Scientist: A phenylalanine, the only helical residue in a site otherwise made of strands and loops, marks this surface of a DUF3168 domain-containing protein. The target sequence is: MNPYEELFETVIEYCKKTGYSTFDYLPDESQGYPFIMVGDQINNDIYAKDFVTGTSNLTIHVFAEYNYRAEVATIMEQIQQLIPKFITTNHYLFGLTGSSSNILGETADSIQLQHGRLILDFNLR

The starting minibinder is: GSAYDLSSAKEAAEEYLRILREQGKNPEAEVRKRKNYIIVSFIYKDENGLRKQDFRYPAKRRRSQ

Here is the predicted structure of the unmutated complex.
């Protein structure tokens, strides 16, 4: 039973509530735009004598065609509005401690895209 | 990250292990592949205690040739 796996799956469910196609893998080029990919996750646990701490950094990716940068921004705003300050998973509680985002243009397989990254920091409570 | 395949994940893990060894942290690492993701895990001690780090990366579907 891994708290960070529970967090990951719970965040996917929030992303699905936007109504956009949401994946936990990078889909092939037949997938239409826009879509959401969740995502890179970096988890840190420290076991000290007097305390245990746990953090998770999770990146949510949003891809759209190049001319739809505003749509990427809107999707990331929708995700951020859905994600609460405190997330209860099946067995754990996480607090959202920070967020940031960026949108960059890129080329993938000869297609020009806008690639949004919504980066969320959580601590295990 | 950009470690979307097993080969890249192993290379990144070896580089990080080398850095941690140079810092005297005596690390251990494991790379695990699942259907949709790759996990690289590290365990080492530092001044604050035992540290565990997991890096999870989405896997790429094979059809993208």
């Amino acid at each position: 039973m891994n708290p960070y796996e529970e967090l990951f799956e719970t965040v996917i469910e929030y992303c699905k509530k936007t109504g956009y196609s949401t994946f936990d893998y990078l889909p092939d080029e037949s997938q239409g735009y826009p879509f959401i990919m969740v995502g890179d996750q970096i988890n840190n646990d420290i076991y000290a004598k007097d305390f245990v701490t746990g953090t998770s950094n999770l990146t949510i990716h949003v891809f759209a065609e190049y001319n739809y940068r505003a749509e990427v921004a809107t999707i990331m705003e929708q995700i951020q509005q859905l994600i609460p300050k405190f997330i209860t998973t099946n067995h754990y509680l996480f607090g959202l401690t920070g967020s940031s985002s960026n949108i960059l243009g890129e080329t993938a397989d000869s297609i020009q895209l806008q690639h949004g990254r919504l980066i969320l920091d959580f601590n295990l409570r | 990250g950009s470690a979307y395949d097993l080969s890249s994940a192993k290379e990144a893990a070896e580089e990080y292990l080398r850095i941690l060894r140079e810092q005297g942290k005596n690390p251990e690492a494991e790379v695990r592949k699942r259907k949709n993701y790759i996990i690289v895990s590290f365990i080492y001690k530092d001044e604050n205690g035992l540290r565990k780090q997991d890096f999870r990366y989405p896997a790429k579907r094979r059809r993208s040739q």

How do they meet?

Colleague: The binder's third strand pairs with target residues Q41 to Y47, beside that phenylalanine, F8, and its tail follows the target loop from D24 to D28. All structures and effects here are computed by a prediction model, not measured. Each step is compared with the parent, the best design so far.

Scientist: What does R56Y do? Binder R56 rests against target F8 and makes a backbone hydrogen bond with Q41.

Colleague: It is predicted to diminish binding sharply. Tyrosine keeps the backbone bond and hydrogen-bonds to target E5, but leaves F8, which binder Y37 now touches. Arginine's long, flexible chain may fit better there.

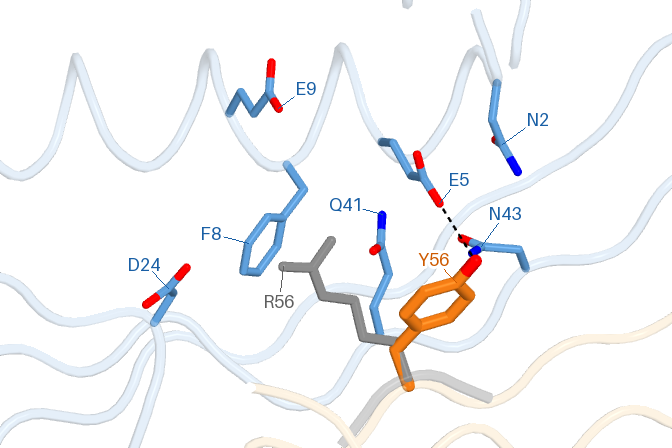
R56Y near target E5, F8 and Q41, with the old side chain gray, the new one orange and target residues blue. Each close-up shows one of several predicted models, with close polar atoms joined by dashes; the discussion ignores those that don't recur across predictions.

Scientist: And S64E, at a tail position with no steady target contact?

Colleague: That is predicted to be tolerated, with no real gain, so the parent stays. Glutamate finds no partner either, and losing binder R51's hydrogen bond to target N44 seems to cost little.

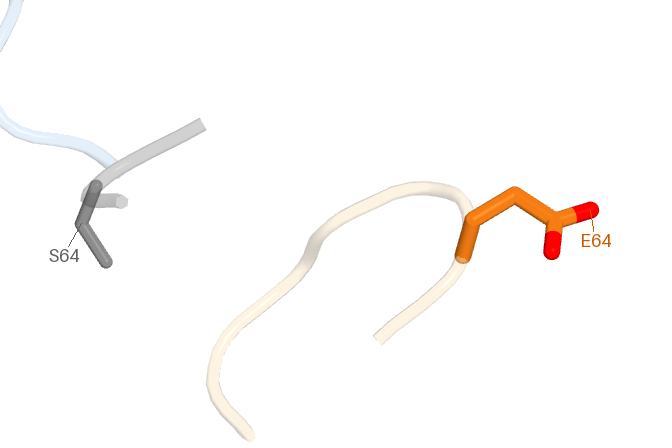
S64E, with the old binder laid onto the new pose and no target residue close enough to draw.

Scientist: Suppose R56E comes with R61Q? Binder R61 lies against target Y25 and bonds to the L26 backbone.

Colleague: The pair is predicted to be severely damaging, and no reliable binding arrangement emerges. Removing two positive charges probably suits this acidic target poorly, though their effects can't be separated.

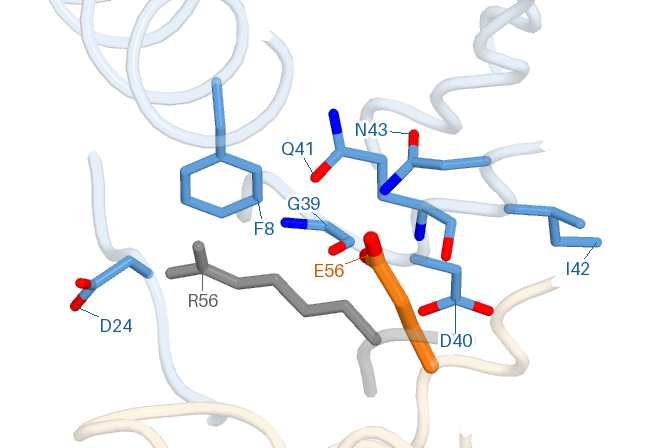
R56E laid onto the parent's pose, near target F8, D24 and Q41.

Scientist: Binder K52 pairs with the target's D45 backbone and leans on Y47. What about K52Y?

Colleague: It is predicted to impair binding. The backbone pairing survives, but the Y47 contact goes. Lysine may lie along that ring more easily, with its charge near acidic D45.

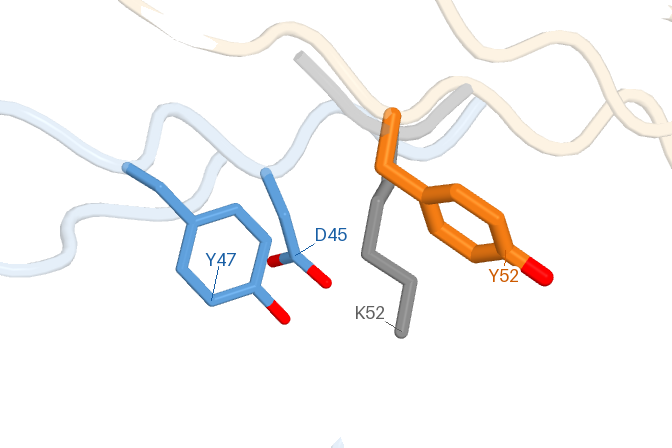
K52Y beside target D45 and Y47.

Scientist: How does R56Q fare alone, at the position touching target F8 and Q41?

Colleague: It is predicted to destabilize the complex greatly, leaving its geometry uncertain. A shorter, neutral polar chain apparently cannot replace arginine's reach and charge.

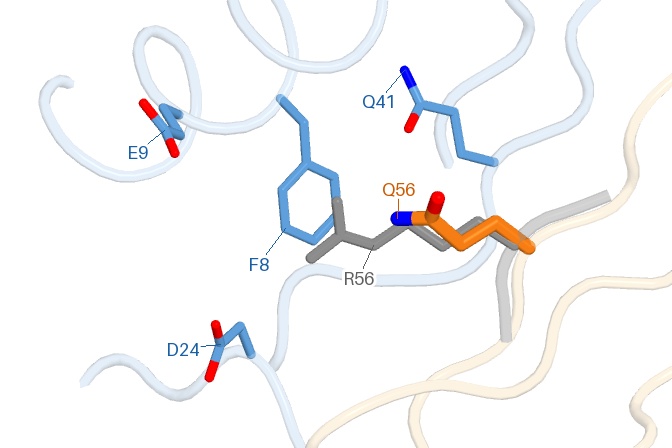
R56Q near target F8, E9, D24 and Q41.

Scientist: Take E30I, K52L and R61K together. Binder E30 has no steady contact, while K52 touches target D45 and Y47, and R61 touches Y25 and L26.

Colleague: A large loss of binding is predicted. I30 stays off the interface, and K61 keeps the old contacts while adding target P27. L52 loses Y47, a plausible contributor, but no mutation is isolated.

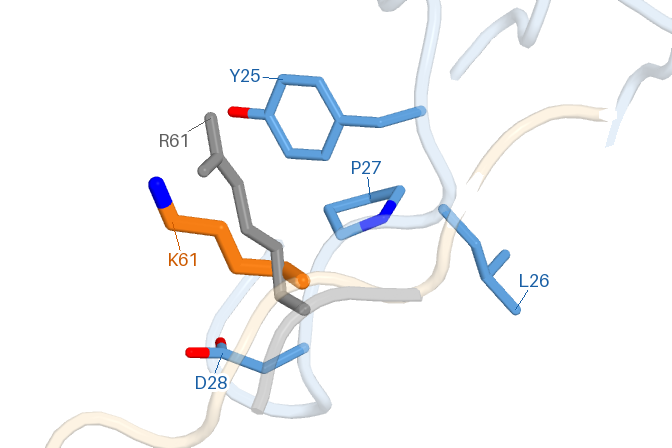
R61K beside target Y25, L26, P27 and D28.

Scientist: What of P58D? That binder proline nestles among target Y25, M37, G39 and D40.

Colleague: The mutation is predicted to be highly damaging, with no dependable placement of the binder. It likely forces a negative charge into a partly hydrophobic hollow beside D40.

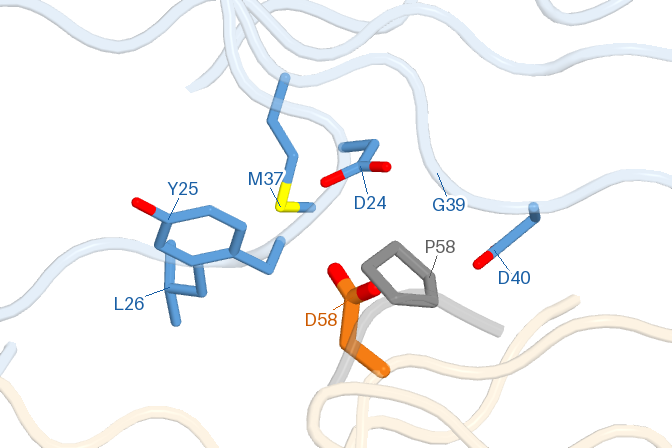
P58D among target Y25, M37, G39 and D40.

Scientist: And K25Y, in a binder loop with no steady target contact?

Colleague: This is predicted to improve binding, and it becomes the parent. The tyrosine doesn't engage the target, and binder L50 and R63 lose their packing on target Y47 and D28, so contacts don't explain the gain.

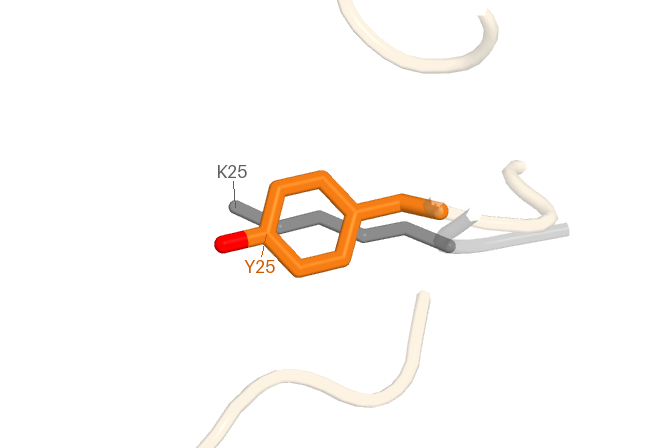
K25Y, with no target residue close enough to draw.

Scientist: What about K60V, R61E and R63K in the tail? Binder K60 touches target L26, R61 holds Y25 and L26, and R63 grazes D28.

Colleague: Together they are predicted to diminish binding. V60 and E61 only brush L26, and K63 has no lasting contact. A less positive tail may sit poorly on this acidic loop.

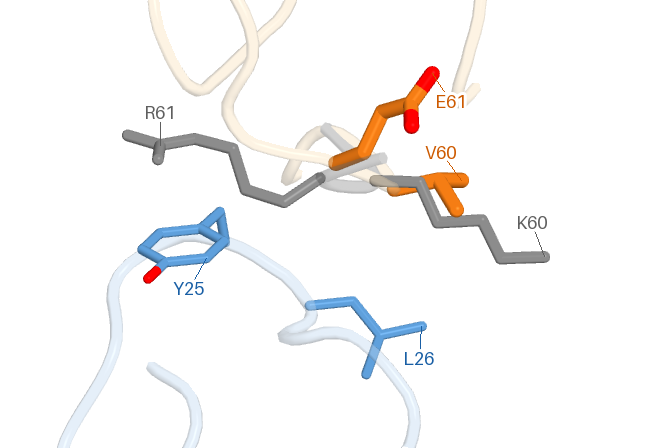
R61E and K60V near target Y25 and L26.

Scientist: Consider L50I with K52Q. Binder L50 pairs with target Y47's backbone, while K52 pairs with D45 and touches Y47's side.

Colleague: The prediction is that they destabilize the complex. Both backbone bonds remain, but position 52 again loses Y47, and binder R51 loses its bond to target N44. Either mutation could be responsible.

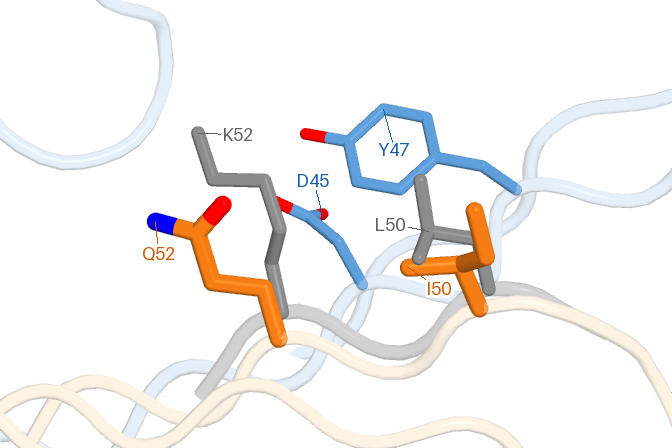
K52Q and L50I beside target D45 and Y47.

Scientist: How about N36I with F55L? Binder N36 hydrogen-bonds to target D24 and touches Y25, and F55 covers I42.

Colleague: They are predicted to impair binding severely, and the binder has no trustworthy position. Isoleucine's side chain cannot hydrogen-bond, and leucine offers less surface, so either could matter.

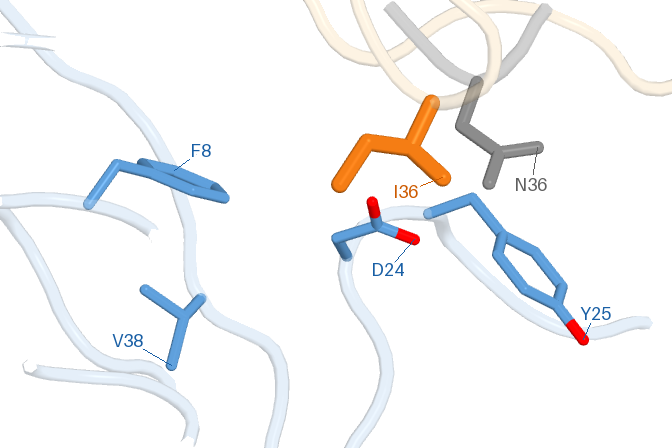
N36I laid onto the parent's pose, near target F8, D24 and Y25.

Scientist: Binder D54 bonds to target N43 through its backbone. What happens with D54P?

Colleague: It is predicted to be very damaging, and no convincing complex forms. Proline lacks a backbone amide hydrogen, which probably breaks the strand pairing.

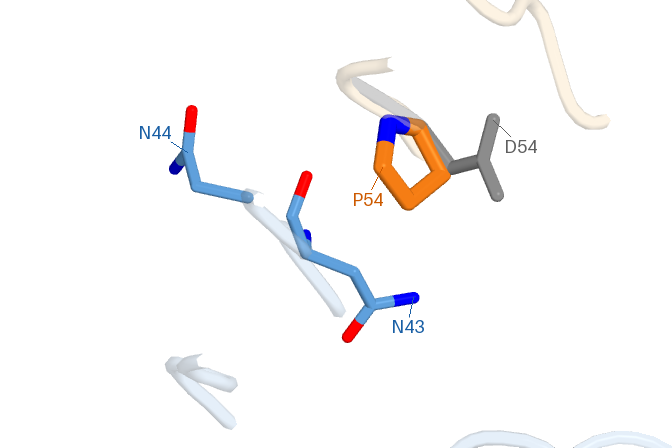
D54P laid onto the parent's pose, beside target N43 and N44.

Scientist: And D54R, at that same position opposite target N43?

Colleague: Arginine is predicted to diminish binding, although it keeps the backbone bond and adds a salt bridge to target E5. The contacts don't account for the loss.

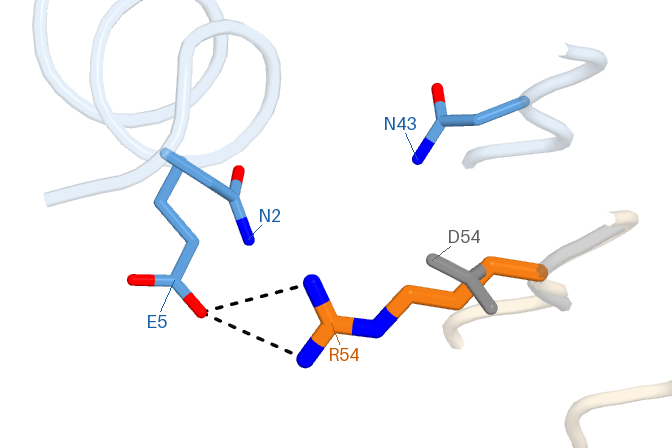
D54R near target N2, E5 and N43.

Scientist: What if L50F, R56S and R61Y are combined? The old residues meet target Y47, then F8 and Q41, then Y25 and L26.

Colleague: That step is predicted to destabilize the complex greatly. The binder shifts: F50 keeps its backbone bond, S56 holds Q41 but leaves F8, and Y61 retains only packing on L26. Losing R56 is a likely contributor, given the single mutations there.

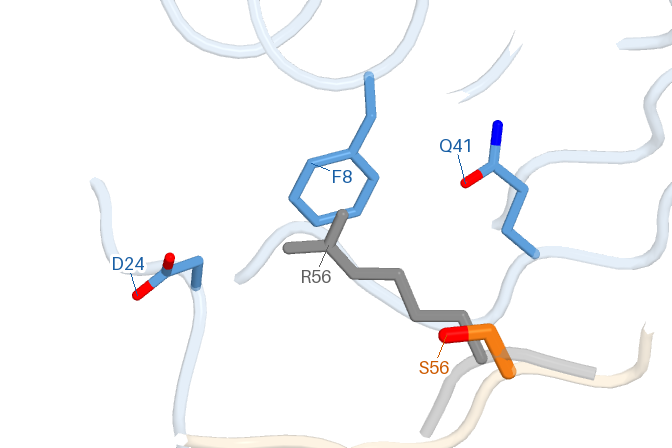
R56S near target F8, D24 and Q41.

Scientist: What about A29M, K45F and D54Q? Binder A29 and K45 lack steady target contacts, and D54 pairs with target N43.

Colleague: The combination is predicted to be advantageous and becomes the parent. M29 and F45 stay off the interface, while Q54 adds a hydrogen bond to N43. Binder Q53 now packs against target N44, and R56 forms a salt bridge with D24. A neutral amide may suit N43, but the credit belongs to the set.

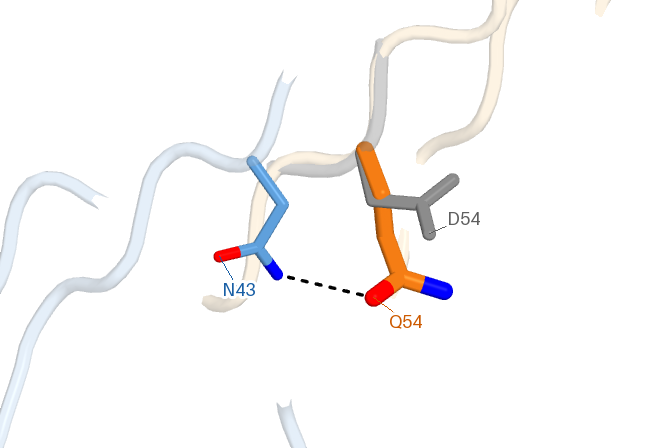
D54Q beside target N43.

Scientist: And G1Q with Y16K? Binder G1 just grazes target D40, and Y16, in the helix, has no steady contact.

Colleague: They are predicted to boost binding, and both carry forward. Q1 still only grazes D40 and K16 finds no partner, so the reason is unclear.

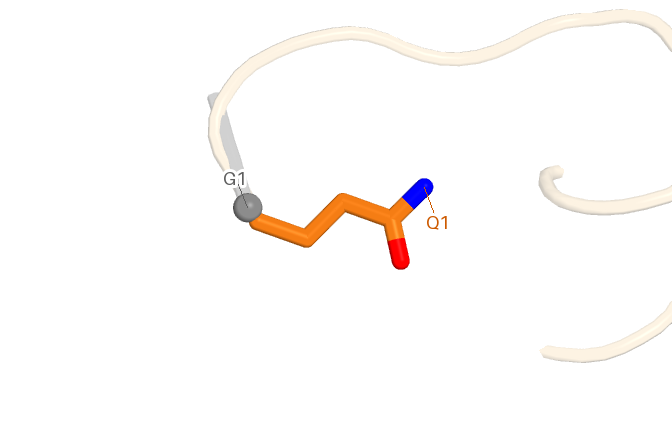
G1Q, with no target residue close enough to draw.

Scientist: How do K52E and R61K fare? Binder K52 still meets target D45 and Y47, and R61 meets Y25 and L26.

Colleague: They are predicted to impair binding drastically, with no reliable arrangement. Glutamate may repel D45, though R61K could contribute too.

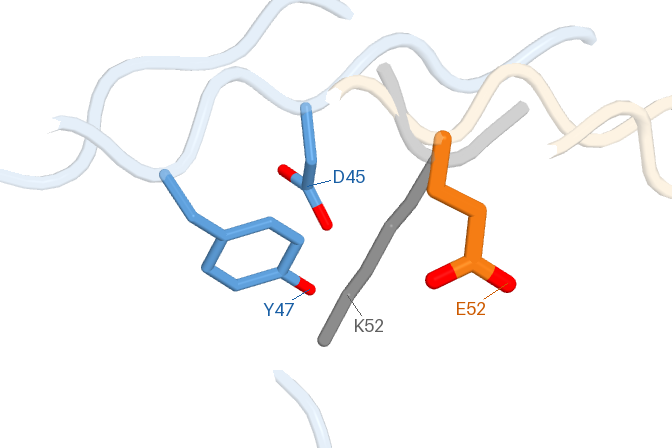
K52E beside target D45 and Y47.

Scientist: Which design comes out best?

Colleague: The one carrying G1Q, Y16K, K25Y, A29M, K45F and D54Q. It has a confidently modelled interface and is predicted to bind far better than the start: QSAYDLSSAKEAAEEKLRILREQGYNPEMEVRKRKNYIIVSFIYFDENGLRKQQFRYPAKRRRSQ

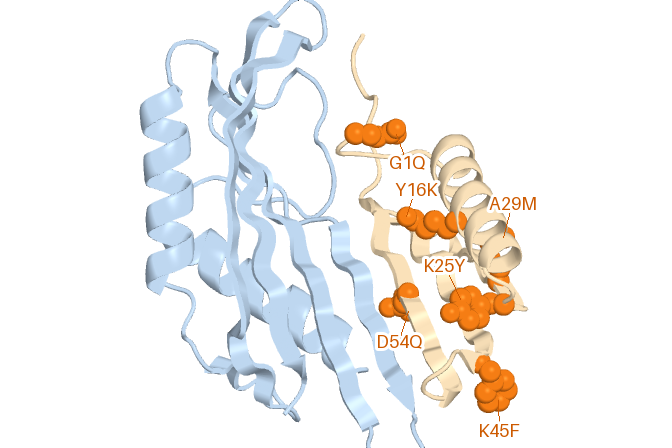
The final complex, with the target pale blue, the binder pale orange and side chains that differ from the start as orange spheres.

Scientist: So what does this target want?

Colleague: The predictions favor an unbroken binder strand pairing with target Q41, N43, D45 and Y47. They favor arginine at binder position 56, reaching F8 and D24, lysine at 52 against Y47, and proline at 58 in the hollow by M37.

With less certainty, since these change only in combinations, they favor glutamine at 54 beside target N43, asparagine at 36 by D24, phenylalanine at 55 over I42, and arginine at 61 against Y25. They disfavor proline or arginine at 54 and acidic side chains at 52, 56, 58 or 61. An added contact alone is no guarantee of a predicted gain, and positions off the interface can matter too.